Engineer: The target is a MerR family transcriptional regulator from an unclassified Chloroflexota bacterium, possibly a single domain of it. Its sequence is: MSHQGADHAEQPFRGDRRLAKGVTRRAPTDTSLSLDKPIYTISVASEILQTHPRTLMMYEHLALVVPKRTSTNRRRFSQRDIRKLQAIQTLTRQHGVNLNGARYVLRLLRMLADNGVQPPAELRELDVKELDV
The binder is a nanobody, numbered sequentially along the chain. The starting design, our first baseline, is: QVQLQESGGGLVQAGGSLRLSCKASGIIFSTYIMTWYRQAPGKERELVALITTSGITQTVDSVKGRFTISRDNVQNTVYLEMNNLKPEDTAVYYCNAQSSSSPRGYWGQGTQVTVSS

Predicted starting complex, target first:
């Protein structure tokens, strides 16, 4: 019985438990915000990533990230978006990979993870499991 | 051990004011983005306001001009000043702390805010 609310990434979802004969309280405090929930404005995302908003606009133009838009056409970045961009920054800033190269490296790392293969030691800090690559 | 403790909730008449506080321990508070969320019964948890490590803020349109987020990095506390409260602001309010190393973040247990007509 592992799932206590806030400190575990594993997410039970409600219907499953309430469907069983025994009612369970769906922890409405299952507060794990979906990694895909659009949260961050471009200003906030730029600060998290320590980059300029114009750079994030360029990343969007190159389809490295596709943030959702509000009804007033303003960008909202999800946590998954931020994590992907942080991984790209690690590759570009720390490993000298250009942007197109970072796209392919992330894709290859994901393929390694999907097949249970450990990546090269220099890249093991990149957690690509939950990235949309 | 990380703890986020919300306080300041309660019952208030429409048009009234409340100030929520969330005191953090077990983290280097100045390196965390602090966010207030709220959840009304039967609704998804929604962002209300956040404040970054440098003090940039973001608020949801429905509370713009009424709610103000601020932080005190000496007291390890984030605040939500809520003015001109409306019945639709009734919810459990949650404090959240996130950083790049803790991307899902830490959550408090929440504090109930009830706005009566």
How does it sit?

Analyst: Everything here, structures and binding effects alike, is a model's prediction, not an experimental finding. In the modelled complex, CDR2 does much of the work. The binder's L50 packs on the target's Y40 and V44, T52 packs on V44 and E47 and hydrogen-bonds to E47, and S54 hydrogen-bonds to E47 through both side chain and backbone. The Q58 side chain hydrogen-bonds to T41 and to the backbone of I39 and T41. From CDR1, I33 packs on I48. In CDR3, Q98 hydrogen-bonds to Y40, the P103 backbone hydrogen-bonds to Q79, and R104 pairs with E130 but lies near the like-charged R83. In the framework, E44 forms a salt bridge with K37.

Engineer: The first step is I56R, at the edge of CDR2. The isoleucine only grazes the target's S43 and E47. What does a long, positive side chain do?

Analyst: It is predicted to leave the stability of the complex about where it was, so the baseline stays. R56 now packs on S43, and P103 gains packing on Q86, but R45 loses its packing on T31 as the pose shifts. The gain and the loss may roughly cancel.

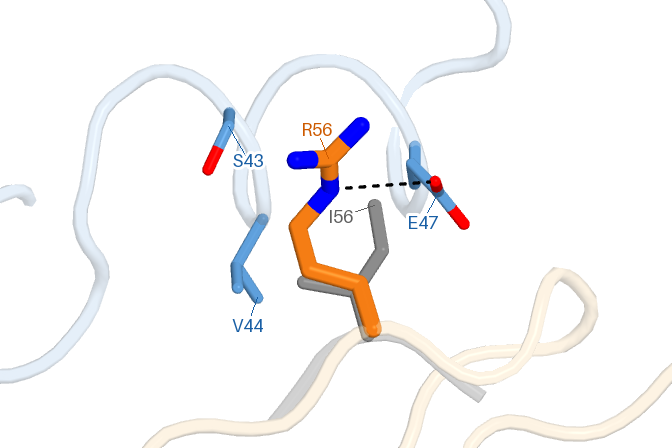
Close-up of I56R, with the old side chain in gray, the new one in orange and the target's S43, V44 and E47 in blue. Only one of the repeated predictions is pictured each time, with dashes for its possible hydrogen bonds; a bond that most other predictions lack is treated as absent in the text.

Engineer: Next, I33V + P103G. One trims the CDR1 residue on I48, and the other strips the side chain from a CDR3 proline.

Analyst: No real change in stability is predicted, and the baseline is kept. V33 makes only slight contact with I48, probably because it is smaller. G103 loses the backbone hydrogen bond to Q79 and merely touches R83. Meanwhile S100 gains a backbone hydrogen bond to Q86, which may compensate.

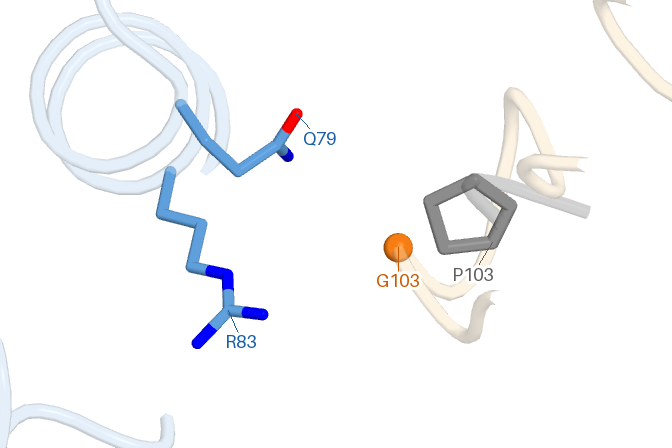
Close-up of P103G, with the target's Q79 and R83.

Engineer: Then Q58N + R104N. Asparagine keeps the amide of Q58 on a shorter side chain, and at 104 it removes a positive charge.

Analyst: This pair is predicted to destabilize the complex, so the baseline is unchanged. At stake are Q58's hydrogen bonds and packing around I39 and T41, and R104's salt bridge with E130. The model finds no reliable placement for the variant, so its new contacts are unknown, and the pair can't show which substitution does the harm.

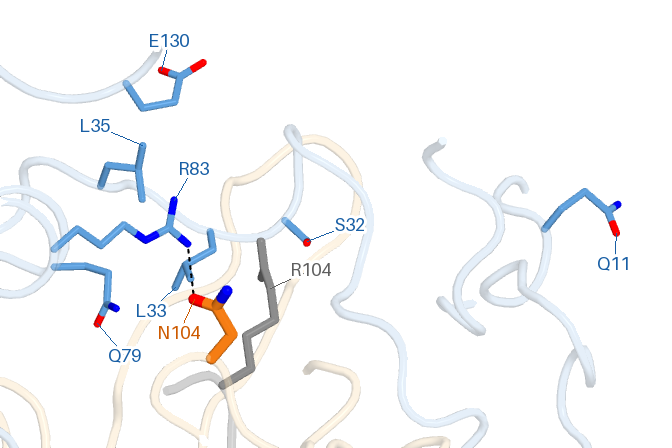
Close-up of R104N, with the target's Q11, S32, L33, L35, Q79, R83 and E130.

Engineer: I33L + S100T comes next. Leucine is a same-sized rearrangement of isoleucine, and threonine adds a methyl group to a CDR3 serine that just brushes Q86.

Analyst: Together they are predicted to stabilize the complex, and the double variant becomes the new baseline. L33 still packs on the target's I48, while T100 moves from the edge of Q86 to the edge of I48. The contacts barely differ, so they don't explain the gain, and credit can't be divided between the two.

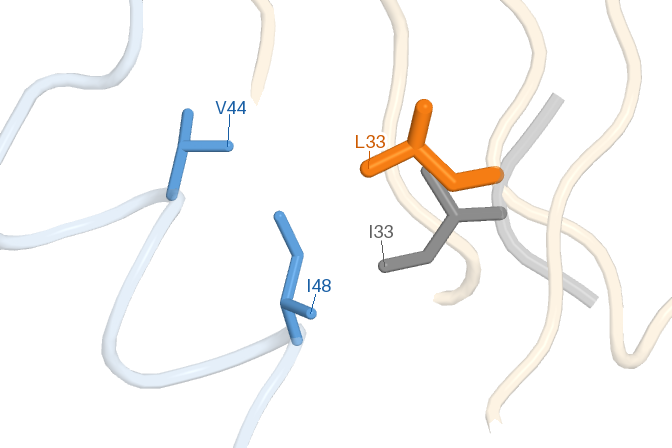
Close-up of I33L, with the target's V44 and I48.

Engineer: On that baseline, S101G. This CDR3 serine has no steady contact with the target, and glycine makes the loop more flexible.

Analyst: Predicted stability is essentially flat, so the substitution isn't carried forward. G101 doesn't contact the target either, but the pose shifts around it. I56 packs on E47, T100 on I48 and P103 on R83, while L47 loses its packing on I39. The exchange looks roughly even.

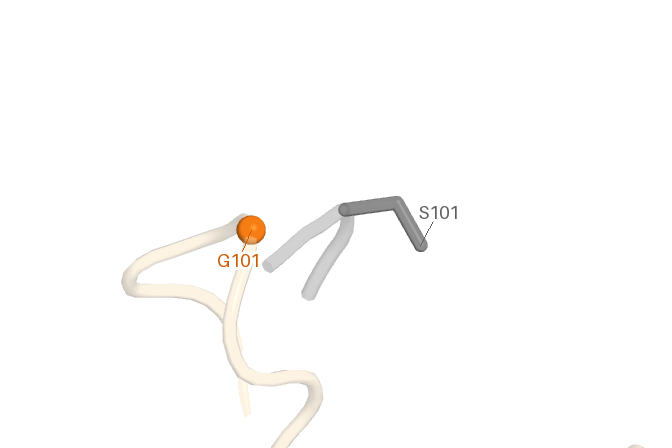
Close-up of S101G, with the old binder laid onto the new pose and no target residue close enough to be drawn.

Engineer: S54N + Q58V returns to CDR2. S54 holds E47, and valine at 58 gives up the amide.

Analyst: The complex is predicted to be strongly destabilized, and the baseline holds. Valine's side chain can't form the hydrogen bonds that Q58 makes to the backbone of I39 and T41, which plausibly contributes. S54N changes at the same time, though, and with no dependable pose for the variant, the shares can't be separated.

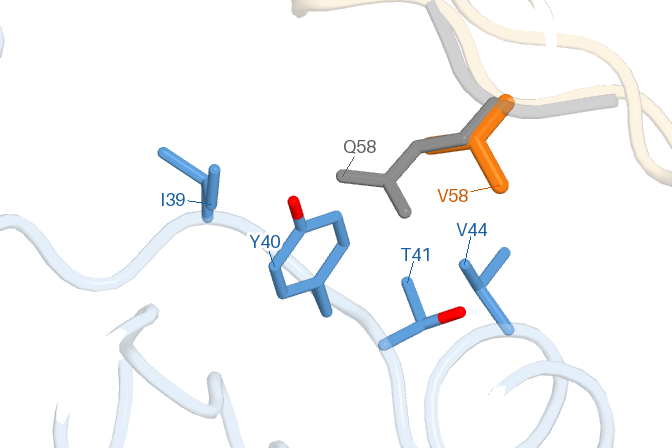
Close-up of Q58V, with the variant laid onto the earlier design's pose and the target's I39, Y40, T41 and V44.

Engineer: Now Q58N alone. The amide stays, on a side chain one carbon shorter.

Analyst: On its own, it is predicted to destabilize the complex severely, so Q58 stays in the baseline. The glutamine reaches the backbone of I39 and T41 and packs on T41. Asparagine has the same chemistry but less length, so reach is the likely problem. The variant's own pose is too uncertain to confirm that.

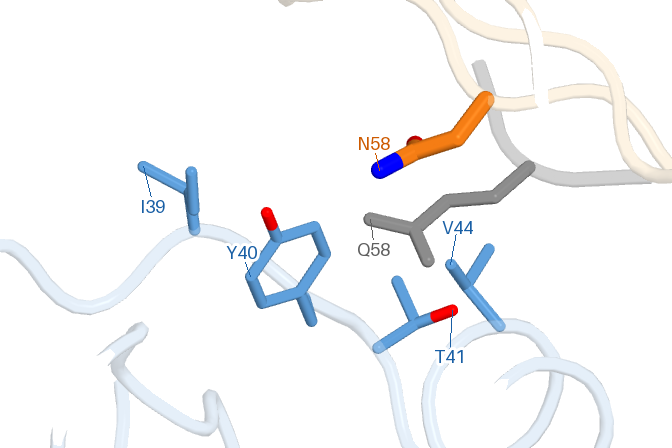
Close-up of Q58N, with the target's I39, Y40, T41 and V44.

Engineer: S101L + Y106F, both in CDR3. Leucine adds greasy bulk, and phenylalanine drops a hydroxyl.

Analyst: The prediction is neutral for the complex, and the baseline carries on. Neither position has a steady target contact before or after, which fits the small effect. The pose does shift, and D61 picks up a salt bridge with the target's R74, but with no visible benefit overall.

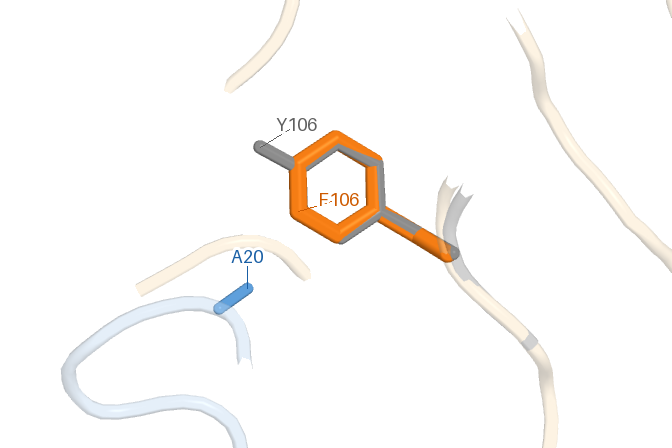
Close-up of Y106F, with the old binder laid onto the new pose and the target's A20.

Engineer: Q58H, then. Histidine can also hydrogen-bond, but through a ring.

Analyst: It is predicted to destabilize the complex by a wide margin, and the baseline keeps its glutamine. Being able to hydrogen-bond is evidently not enough here. A rigid ring probably can't replace a flexible amide that both bonds to the I39 and T41 backbone and packs on T41. Again, the new pose is unreliable.

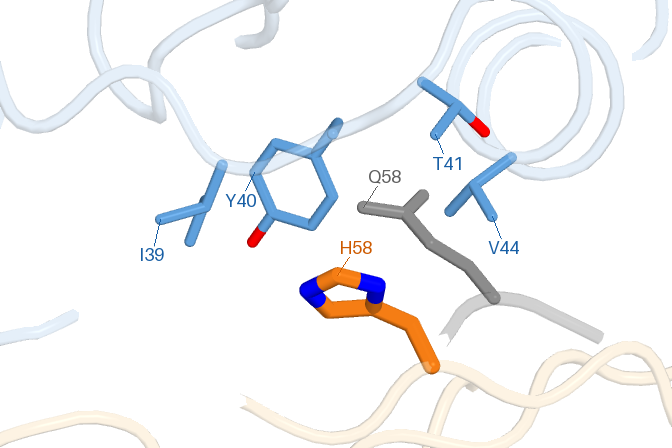
Close-up of Q58H, with the target's I39, Y40, T41 and V44.

Engineer: L50Q + S101A. The first puts a polar side chain where leucine packs on Y40 and V44, and the second trims a CDR3 serine.

Analyst: A large destabilization of the complex is predicted, so the baseline remains. Polar glutamine is a poor match for the greasy surface of V44, which makes L50Q the likelier culprit, especially as S101 has no steady contact to lose. That is an inference, since the two were not separated and the variant's pose is unclear.

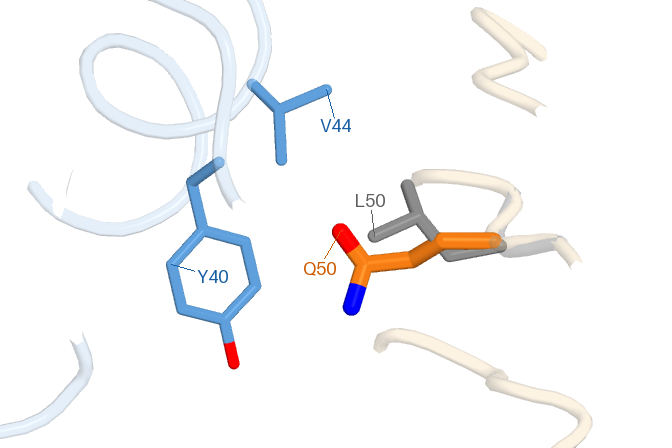
Close-up of L50Q, with the variant laid onto the earlier design's pose and the target's Y40 and V44.

Engineer: I56R comes back, now as I56R + Q98M. Methionine replaces a CDR3 glutamine that hydrogen-bonds to Y40.

Analyst: This combination is predicted to stabilize the complex, and it becomes the new baseline. R56 packs on S43 and V44 and forms a salt bridge with E47, where the isoleucine made only passing contact. M98 gives up the hydrogen bond to Y40 and packs on I48 instead. Opposite charges at E47 and a greasy match at I48 both make sense, but I56R alone was neutral on the starting design, so the gain belongs to the pair.

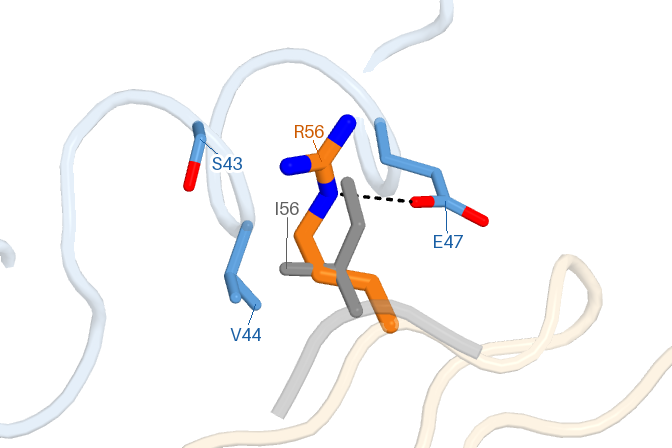
Close-up of I56R, with the target's S43, V44 and E47.

Engineer: L33E + R104E puts two negative charges on the binder, one facing I48 and one near the target's R83.

Analyst: The pair is predicted to destabilize the complex heavily, and the baseline is retained. A charged side chain suits greasy I48 badly, a likely part of the trouble. Glutamate at 104 might have been expected to attract R83, but any such benefit doesn't rescue the pair. No trustworthy pose shows where either side chain goes.

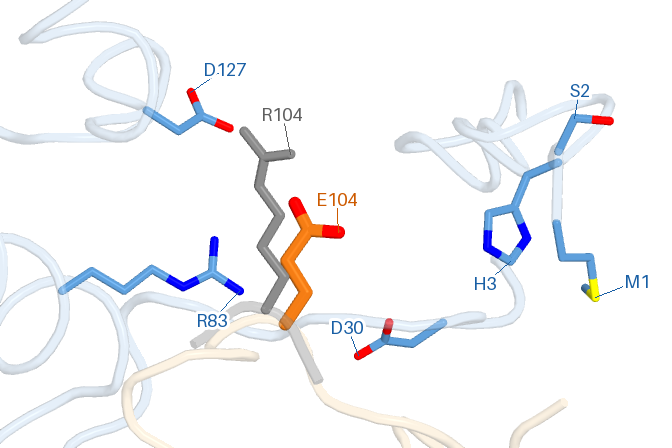
Close-up of R104E, with the target's M1, S2, H3, D30, R83 and D127.

Engineer: T52K is a single substitution in CDR2. Lysine brings a positive charge close to E47.

Analyst: Despite that charge, it is predicted to destabilize the complex greatly, so T52 stays. The threonine is compact, packing on V44 and E47 while hydrogen-bonding to E47. Lysine is much longer and probably doesn't fit the same space, though the model offers no clear pose to check.

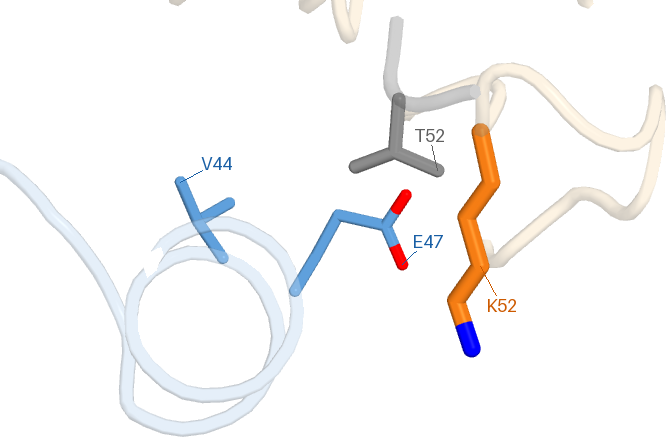
Close-up of T52K, with the target's V44 and E47.

Engineer: Position 103 again, this time P103L. In the current baseline, the proline has no steady contact with the target.

Analyst: This one is predicted to stabilize the complex strongly, and it becomes the new baseline. L103 packs on I82, R83 and Q86, probably because its larger greasy side chain covers a surface the proline leaves open. The pose also shifts: T100 packs on I48, the S101 backbone hydrogen-bonds to Q86, and W107 packs on the target's own L33.

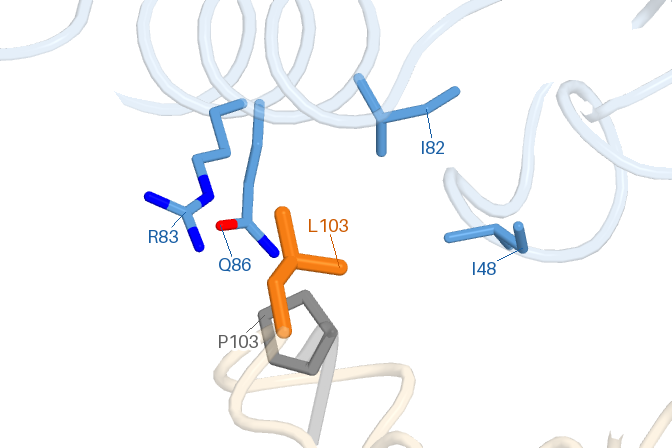
Close-up of P103L, with the target's I48, I82, R83 and Q86.

Engineer: L33T + L50M. Threonine is smaller and more polar than leucine, while methionine stays greasy.

Analyst: The complex is predicted to become far less stable, and the baseline stands. M50 keeps its packing on Y40 and V44, whereas T33 only skims I48. That points towards the loss at 33, without isolating it. Contacts also rearrange elsewhere, with T100 and the S101 backbone losing their links to I48 and Q86.

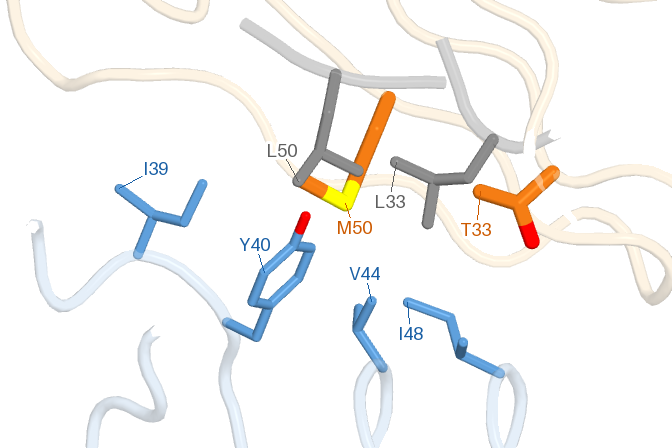
Close-up of L50M and L33T, with the target's I39, Y40, V44 and I48.

Engineer: And L50F + S54T? Phenylalanine is bulkier than leucine, and threonine adds a methyl group beside E47.

Analyst: Here too a severe destabilization of the complex is predicted, leaving the baseline as it was. Both substitutions add bulk where L50 packs on Y40 and V44 and S54 hydrogen-bonds to E47, so crowding is a reasonable guess. The pose is unresolved, and neither can be singled out.

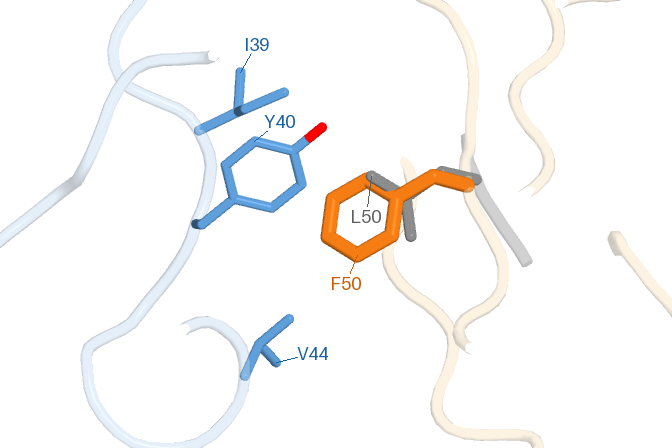
Close-up of L50F, with the target's I39, Y40 and V44.

Engineer: That was the last step. Which design stands?

Analyst: The baseline set by P103L. It carries I33L, I56R, Q98M, S100T and P103L, and is predicted to form a far more stable complex than the starting design, with a confidently modelled interface. Its sequence is: QVQLQESGGGLVQAGGSLRLSCKASGIIFSTYLMTWYRQAPGKERELVALITTSGRTQTVDSVKGRFTISRDNVQNTVYLEMNNLKPEDTAVYYCNAMSTSSLRGYWGQGTQVTVSS

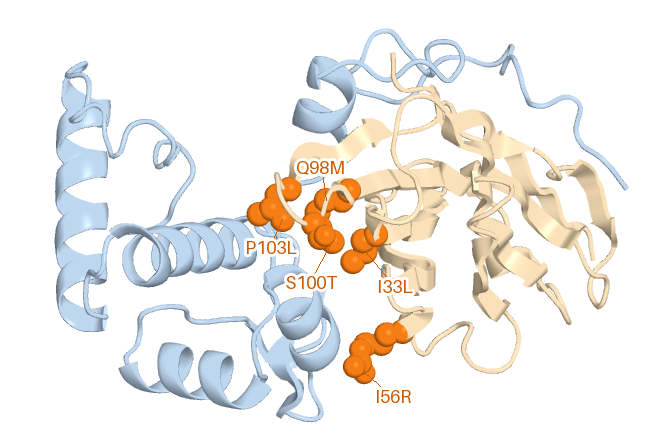
The whole final complex, with the target in pale blue, the binder in pale orange and the side chains that differ from the start as orange spheres.

Engineer: So what does this target want from a binder?

Analyst: The predictions favor a greasy core ringed by precise polar contacts. Position 33 wants a leucine-sized greasy side chain against I48. Glutamate and threonine there both belong to failing pairs. Leucine also suits position 50, against Y40 and V44, as every pair that changes it fares much worse, though none isolates it.

Around that core, keep Q58. Asparagine and histidine each fail alone, and valine fails in a pair, so both length and hydrogen bonding seem to matter. Keep T52 compact, since lysine fails alone. Keep S54 by E47 too, with less certainty, because its substitutions were only tried in company.

At 56, arginine can pair with E47, but its benefit appears only alongside Q98M. At 103, a large greasy side chain is the clearest gain, covering I82, R83 and Q86, while glycine brings no gain in its pair. Position 101 tolerates glycine, at least before L103 is in place.

Avoid charge or extra polarity against I48 and V44, and don't assume that a charge near E47 or R83 will help unless the side chain also fits.